# A nanobody against the helix and strand surface of acylphosphatase

The nanobody covers one side of a Spirochaetota acylphosphatase, where a helix lies beside a β-strand. The helix presents charged and nonpolar side chains, while the strand offers backbone groups for hydrogen bonding. All structures and binding effects here come from a predictive model and its rating of the interface, not from measurement.

Target sequence: MKTFHIIAEGRVQRVGFRYFVHNAAKSLQIRGWIRNRLDGAIEIMAQGNDENVEKLIYQIKKGPSLAKVIAVTVNIIDYIEFKDFKIKETE

Starting nanobody: QVQLVESGGGSVQPGESLRLSCQASGRISSNFILAWYRQAPGKQRELVARINSAMITLYGDSAWGRFTISRDNTRNTVYLQMTSLNVEDTAVYYCNGADRKFFLPGSGEEYWGRGTQVTVSS

In silico complex, binder last:
């Protein structure tokens, strides 16, 4: 099982992005977390069925209506166990 | 139906940069996914990076935050900007194309270029 590290850049903070992704992840049975970064990006860890993670990535690219997503970068990293999908504090 | 032609390979010293290009020609659909793979001597071919027409990117372990993939949809060209090169980056780099909906790595119809050699040595 793989873990996906996802960075979304653009106008992605203060637009409801974290709740948007949290709801999508729950419906797609994806574990991990989402947080704002201090550099203005959104950071997501996603673990789940590859097809469902694919769907989440495309939803992140679309974003909520007030967002403007300029770039989405995905990295495959070593397995990290997650039990749920959480909204984490800004770092 | 698709041809992929790489360019930009060569010999460089550690710490230097190279930019690889790949021109895709033929019947290029809106679902066409472009990627770079590499194969070092005695190793299996591995994914370096891939990018779809919506500019969603994915990097494999080998990219190590030093490589950037980009594409020009008007020219059907994909690029790999490699910085801070080291000896372990020595490999044949292959352009890859896939005409499929699923972006994450998986099975499907694929097209391969002939490859371009990148050699990093002092």
């Amino acid at each position: 099982m793989k873990t996906f590290h996802i960075i979304a850049e653009g106008r992605v903070q203060r637009v409801g992005f974290r709740y948007f992704v949290h709801n999508a992840a729950k419906s797609l049975q994806i574990r991990g977390w989402i947080r704002n970064r201090l550099d203005g990006a959104i950071e997501i860890m996603a673990q789940g069925n590859d097809e469902n993670v694919e769907k989440l990535i495309y939803q992140i690219k679309k974003g909520p209506s007030l967002a403007k997503v300029i770039a989405v970068t995905v990295n495959i990293i070593d397995y990290i166990e997650f039990k749920d999908f959480k909204i984490k504090e800004t770092e | 139906q698709v041809q992929l032609v790489e360019s930009g390979g060569g010999s460089v010293q550690p710490g230097e940069s190279l930019r690889l290009s790949c021109q895709a020609s033929g019947r290029i659909s809106s679902n066409f996914i472009l990627a770079w793979y590499r194969q070092a001597p005695g190793k299996q071919r591995e994914l370096v990076a891939r990018i779809n027409s919506a500019m969603i990117t994915l990097y494999g372990d080998s990219a190590w935050g030093r490589f950037t993939i980009s594409r020009d949809n008007t020219r059907n060209t994909v690029y790999l900007q490699m910085t801070s090169l080291n000896v372990e980056d020595t490999a044949v780099y292959y352009c890859n194309g896939a005409d499929r909906k699923f972006f994450l790595p998986g099975s499907g119809e694929e097209y391969w270029g002939r490859g371009t050699q990148v050699t990093v040595s002092s």

Numbering runs sequentially along each chain rather than by an antibody scheme. At the start, the binder's CDR2 pairs with the target strand at Val72 and Val74, while CDR3 meets the helix around target Glu54. Each design is built on and compared with the reference, the best design so far.

## CDR2 against the strand and helix

The p.Leu58Gly design is predicted to bind far worse. Binder Leu58 rests against target Val74 and Ile76, and with glycine the model finds no reliable placement for the nanobody. Losing a nonpolar side chain and loosening a paired backbone could both contribute.

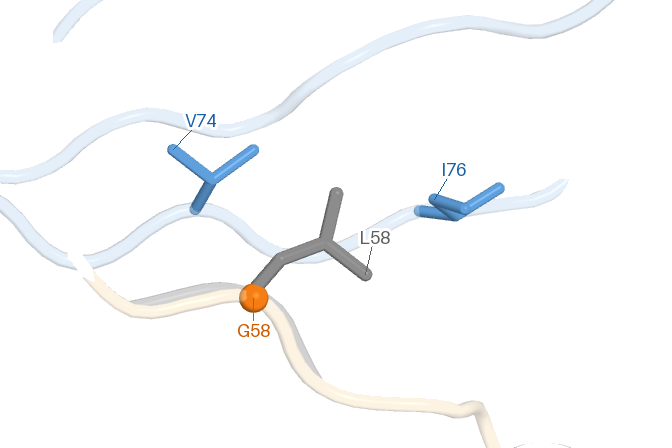
Binder p.Leu58Gly on the reference pose, with the old side chain gray, the new residue orange, and target Val74 and Ile76 blue. In every panel, a dashed line is a polar contact in that particular model; only those that persist from model to model count as bonds in the text.

The p.Ile56Tyr substitution is computed to be strongly unfavorable. Binder Ile56 nestles among target Ile57, Tyr58, Lys61 and Val72, whereas the variant's position is uncertain. The space between helix and strand may suit a compact aliphatic group better than a long aromatic one.

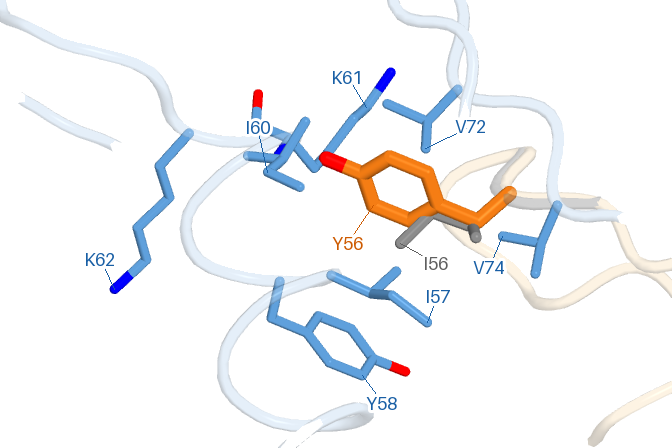
Binder p.Ile56Tyr on the reference pose, near target Ile57, Tyr58, Lys61 and Val72.

## CDR3 on the helix, with the adjoining strand

Together, p.Asp99Glu/p.Phe103Pro are expected to reduce affinity. Binder residue 99 has no lasting target contact in either form. Pro103 lies against target Glu54 and Ile57 but lacks Phe103's backbone hydrogen bond to Glu54, and binder Phe102 and Leu104 also lose their hold on that glutamate. Proline's missing amide hydrogen is a plausible cause, though its effect is not isolated.

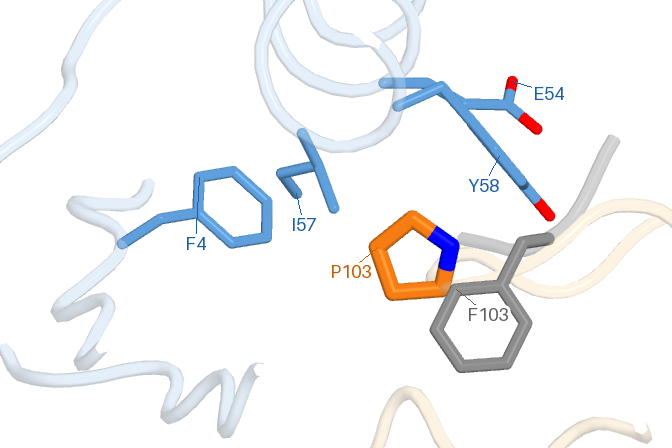
Binder p.Phe103Pro with target Phe4, Glu54, Ile57 and Tyr58.

The p.Leu58Ile/p.Leu104Arg design is inferior by the score. In the reference, binder Leu58 covers target Val74 and Ile76, and binder Leu104 contacts target Phe4, Asp50, Val53 and Glu54. The variant has no dependable binding geometry. Altered branching on the strand or a charge in a partly nonpolar site could be responsible.

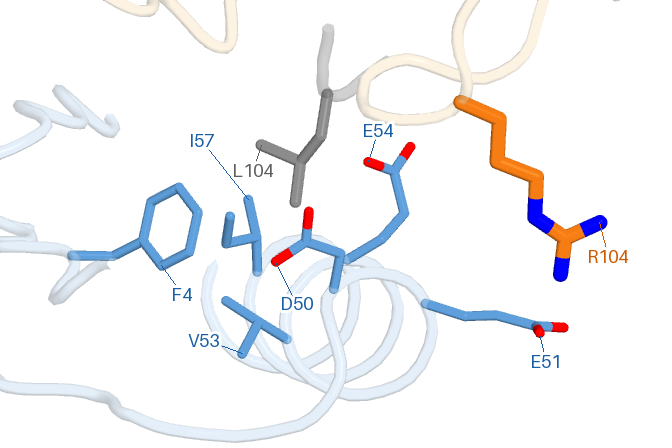
Binder p.Leu104Arg on the reference pose, near target Phe4, Asp50, Val53 and Glu54.

With p.Pro105Ser, the nanobody is predicted to bind better, and this becomes the reference. Binder Pro105 has no persistent target contact, and serine only grazes target Asp50 and Glu54. Such light contacts explain little, but releasing proline's backbone constraint may help the loop settle.

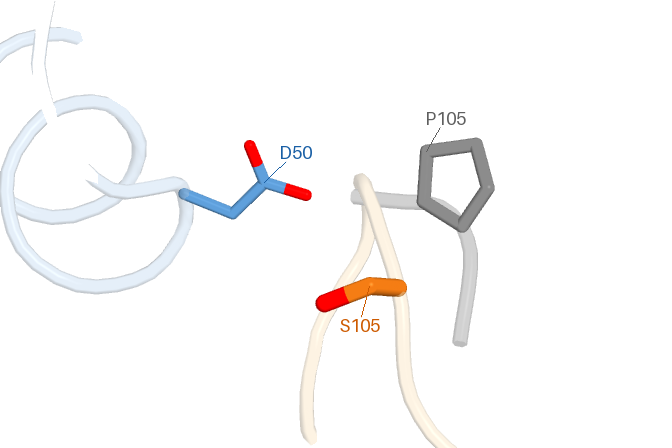
Binder p.Pro105Ser beside target Asp50.

The pair p.Lys101Tyr/p.Phe103Ser is expected to reduce affinity sharply. Binder Lys101 brushes target Glu54 and the Phe103 backbone bonds to it, but the variant cannot be placed reliably. Either substitution might disturb the loop shape that presents this backbone.

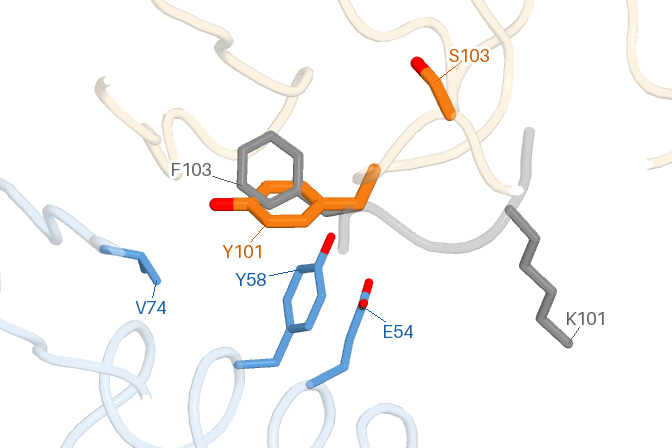
Binder p.Lys101Tyr/p.Phe103Ser on the reference pose, with target Glu54, Tyr58 and Val74.

Combining p.Leu58Val/p.Phe103Tyr is computed to be highly unfavorable. The modelled complex is too uncertain to show what becomes of binder Leu58's packing or Phe103's hydrogen bond. Valine may be too short to cover target Val74 and Ile76, although the tyrosine could also be at fault.

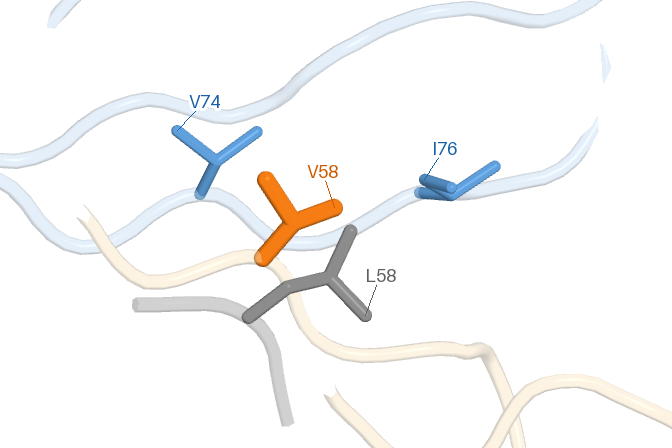
Binder p.Leu58Val with target Val74 and Ile76.

The p.Phe102Gly design is about level by the score and is not carried forward. Binder Phe102 leans on target Glu54, which glycine hardly reaches. Elsewhere, a hydrogen bond forms between binder Trp64 and target Asn75, while one between binder Thr57 and target Thr73 disappears. The ring seems dispensable.

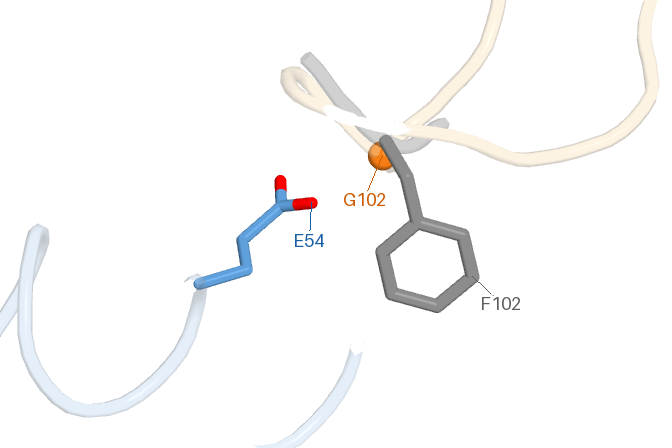
Binder p.Phe102Gly beside target Glu54.

On its own, p.Leu104Ser is expected to reduce affinity. In this reference, binder Leu104 sits against target Phe4, Glu54 and Ile57 and bonds to Glu54 through its backbone, whereas serine merely skims target Asp50. The loop rearranges: binder Phe103 now packs against target Phe4 and Glu54, and its backbone bond passes to Phe102. Binder Thr57 also loses its bond to target Thr73. Leucine probably acts as the loop's hydrophobic anchor.

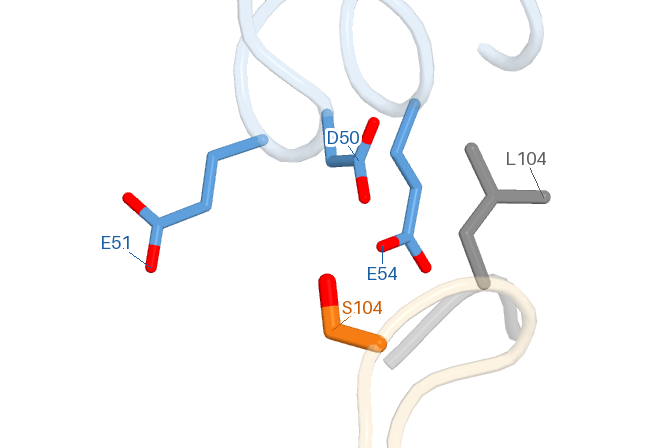
Binder p.Leu104Ser, with the reference laid onto the new pose, near target Asp50, Glu51 and Glu54.

## The strand pairing and its flanks

The p.Tyr59Asp design is predicted to bind much worse. Binder Tyr59 lies over target Thr73 and pairs with the Val74 backbone, while aspartate yields no trustworthy complex. A short, charged side chain would cover less surface and is generally less suited to a strand.

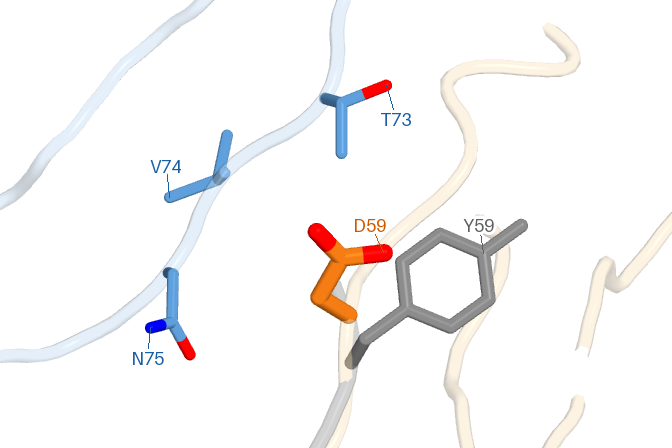
Binder p.Tyr59Asp on the reference pose, with target Thr73, Val74 and Asn75.

With p.Leu58Phe/p.Tyr59Phe, the design is far inferior by the score. The original binder residues cover target Thr73, Val74 and Ile76, and the variant finds no convincing position. Hydrophobic character alone appears insufficient, but added bulk at 58 cannot be separated from the lost hydroxyl at 59.

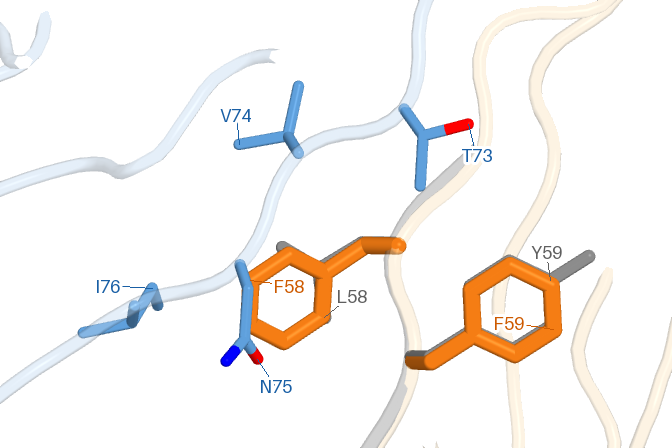
Binder p.Leu58Phe/p.Tyr59Phe on the reference pose, along target Thr73 to Ile76.

Applied to the reference carrying Ser105, p.Ile56Tyr is again computed to be strongly unfavorable. Isoleucine's fit among target Ile57, Tyr58, Lys61 and Val72 gives way to an uncertain placement, consistent with crowding that the CDR3 change does not relieve.

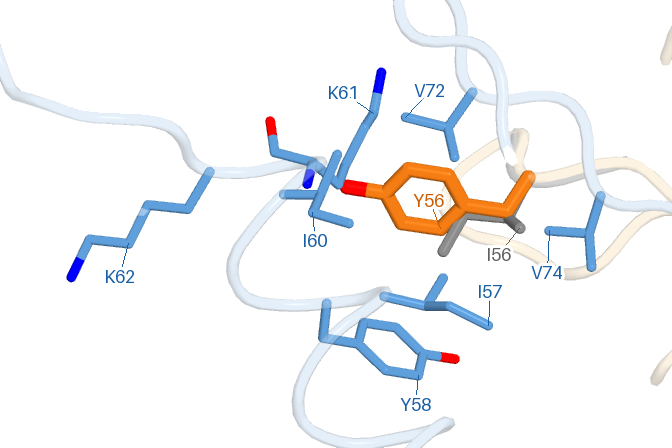
Binder p.Ile56Tyr on the Ser105 reference pose, near target Ile57, Tyr58, Lys61 and Val72.

## Both loops and the interface rim

The pair p.Phe103Leu/p.Gly106Asn is expected to enhance affinity, and both substitutions enter the reference. Binder Leu103 keeps the backbone bond to target Glu54, and residue 106 has no stable target contact before or after. The new contacts lie elsewhere: binder Tyr59 pairs with the target Ile76 backbone, and framework Trp64 bonds to target Asn75. Binder Asp61 also approaches target Asp78, a possible repulsion. The nanobody may sit better along the strand, but neither substitution can be credited alone.

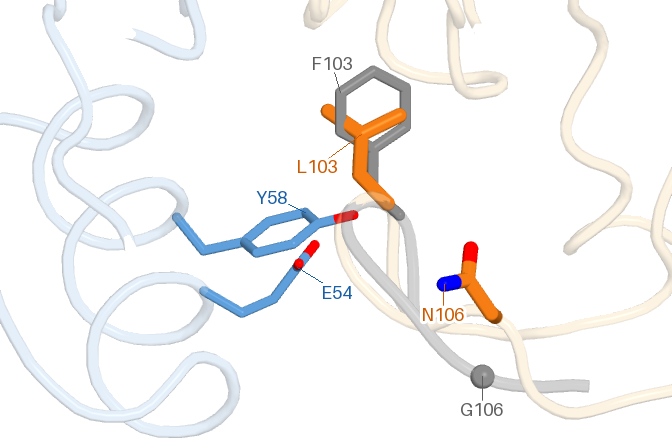
Binder p.Phe103Leu/p.Gly106Asn with target Glu54 and Tyr58.

The p.Thr57Phe/p.Tyr59Ser design is predicted to bind far worse. Binder Thr57 and Tyr59 supply the backbone pairing with target Val72, Val74 and Ile76, and no credible arrangement emerges once they are replaced. Their side chains may help keep that backbone aligned, and serine would offer target Thr73 less to pack against.

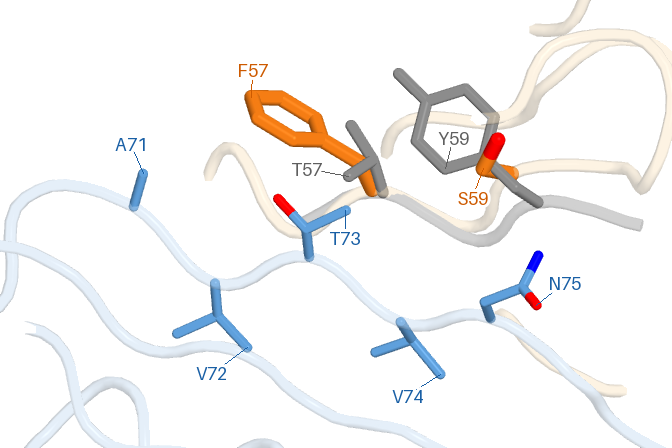
Binder p.Thr57Phe/p.Tyr59Ser on the reference pose, along target Ala71 to Asn75.

The p.Leu103Ile substitution is computed to be roughly neutral, so leucine stays. The binder backbone retains its bond to target Glu54 and adds one to target Tyr58. An extra modelled hydrogen bond therefore need not improve a design.

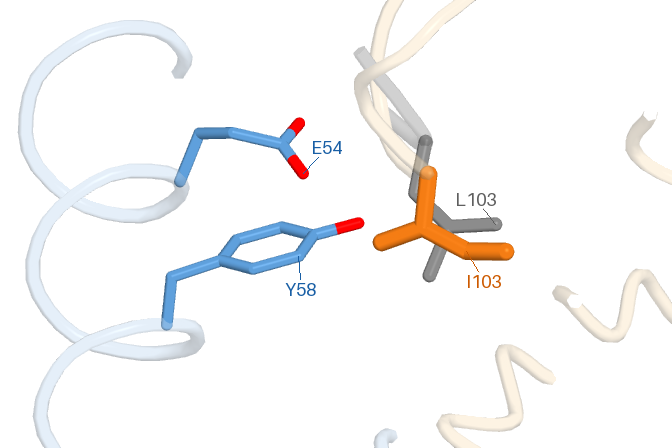
Binder p.Leu103Ile with target Glu54 and Tyr58.

The p.Ala54Glu/p.Phe102Gly design is superior by the score and becomes the reference. Binder Ala54 in CDR2 just reaches target Lys61, and the new glutamate lightly touches both Lys61 and Tyr58. Binder Gly102 gives up most of the packing against target Glu54. Since p.Phe102Gly alone is neutral in an earlier background, attraction to Lys61 is a reasonable guess, but no salt bridge is seen.

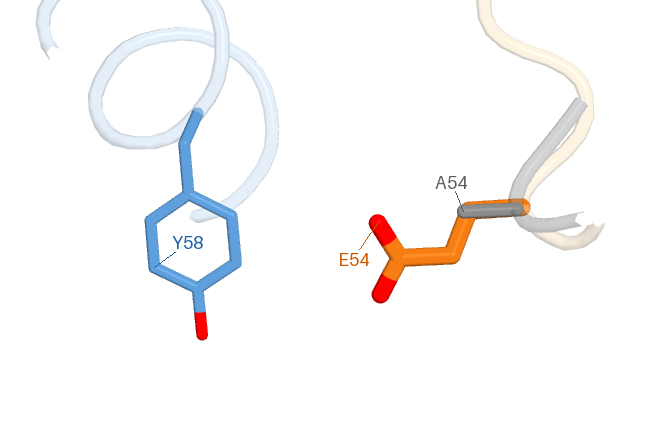
Binder p.Ala54Glu beside target Tyr58.

## The interface as a whole

The best design overall carries p.Ala54Glu/p.Phe102Gly/p.Phe103Leu/p.Pro105Ser/p.Gly106Asn. It is predicted to bind far better than the starting nanobody, and its interface is modelled with confidence.

Final nanobody: QVQLVESGGGSVQPGESLRLSCQASGRISSNFILAWYRQAPGKQRELVARINSEMITLYGDSAWGRFTISRDNTRNTVYLQMTSLNVEDTAVYYCNGADRKGLLSNSGEEYWGRGTQVTVSS

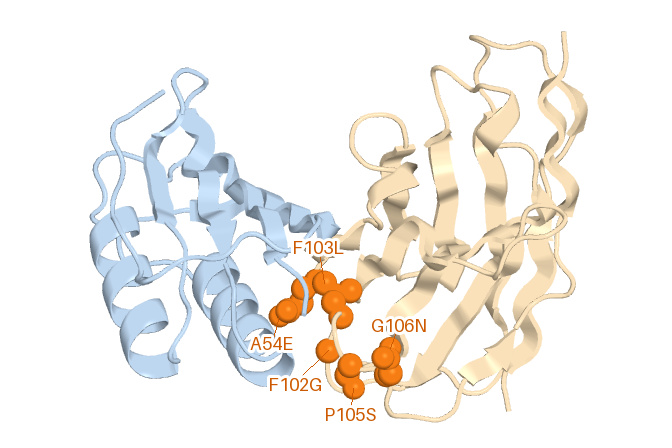
The final complex, with the target pale blue, the binder pale orange and the substituted side chains as orange spheres.

The predictions favor an intact CDR2 core: compact, aliphatic Ile56 between helix and strand, Leu58 over target Val74 and Ile76, and Thr57 and aromatic Tyr59 pairing with the strand. Every design that alters this stretch fares worse, though several also carry a second substitution. In the final complex, binder Trp64 extends the interface onto target His5, Asn75 and Ile77.

On the helix, they favor a hydrophobic Leu104 anchor and backbone amides at binder 103 and 104 that can bond to target Glu54. Leucine and isoleucine both suit 103, while proline, serine and tyrosine there appear only in unfavorable pairs. Tyrosine at binder 56, glycine at 58, aspartate at 59 and serine at 104 are best avoided. The predicted gains lie around these anchors, with serine at binder 105, leucine at 103 together with asparagine at 106, and glutamate at 54 together with glycine at 102.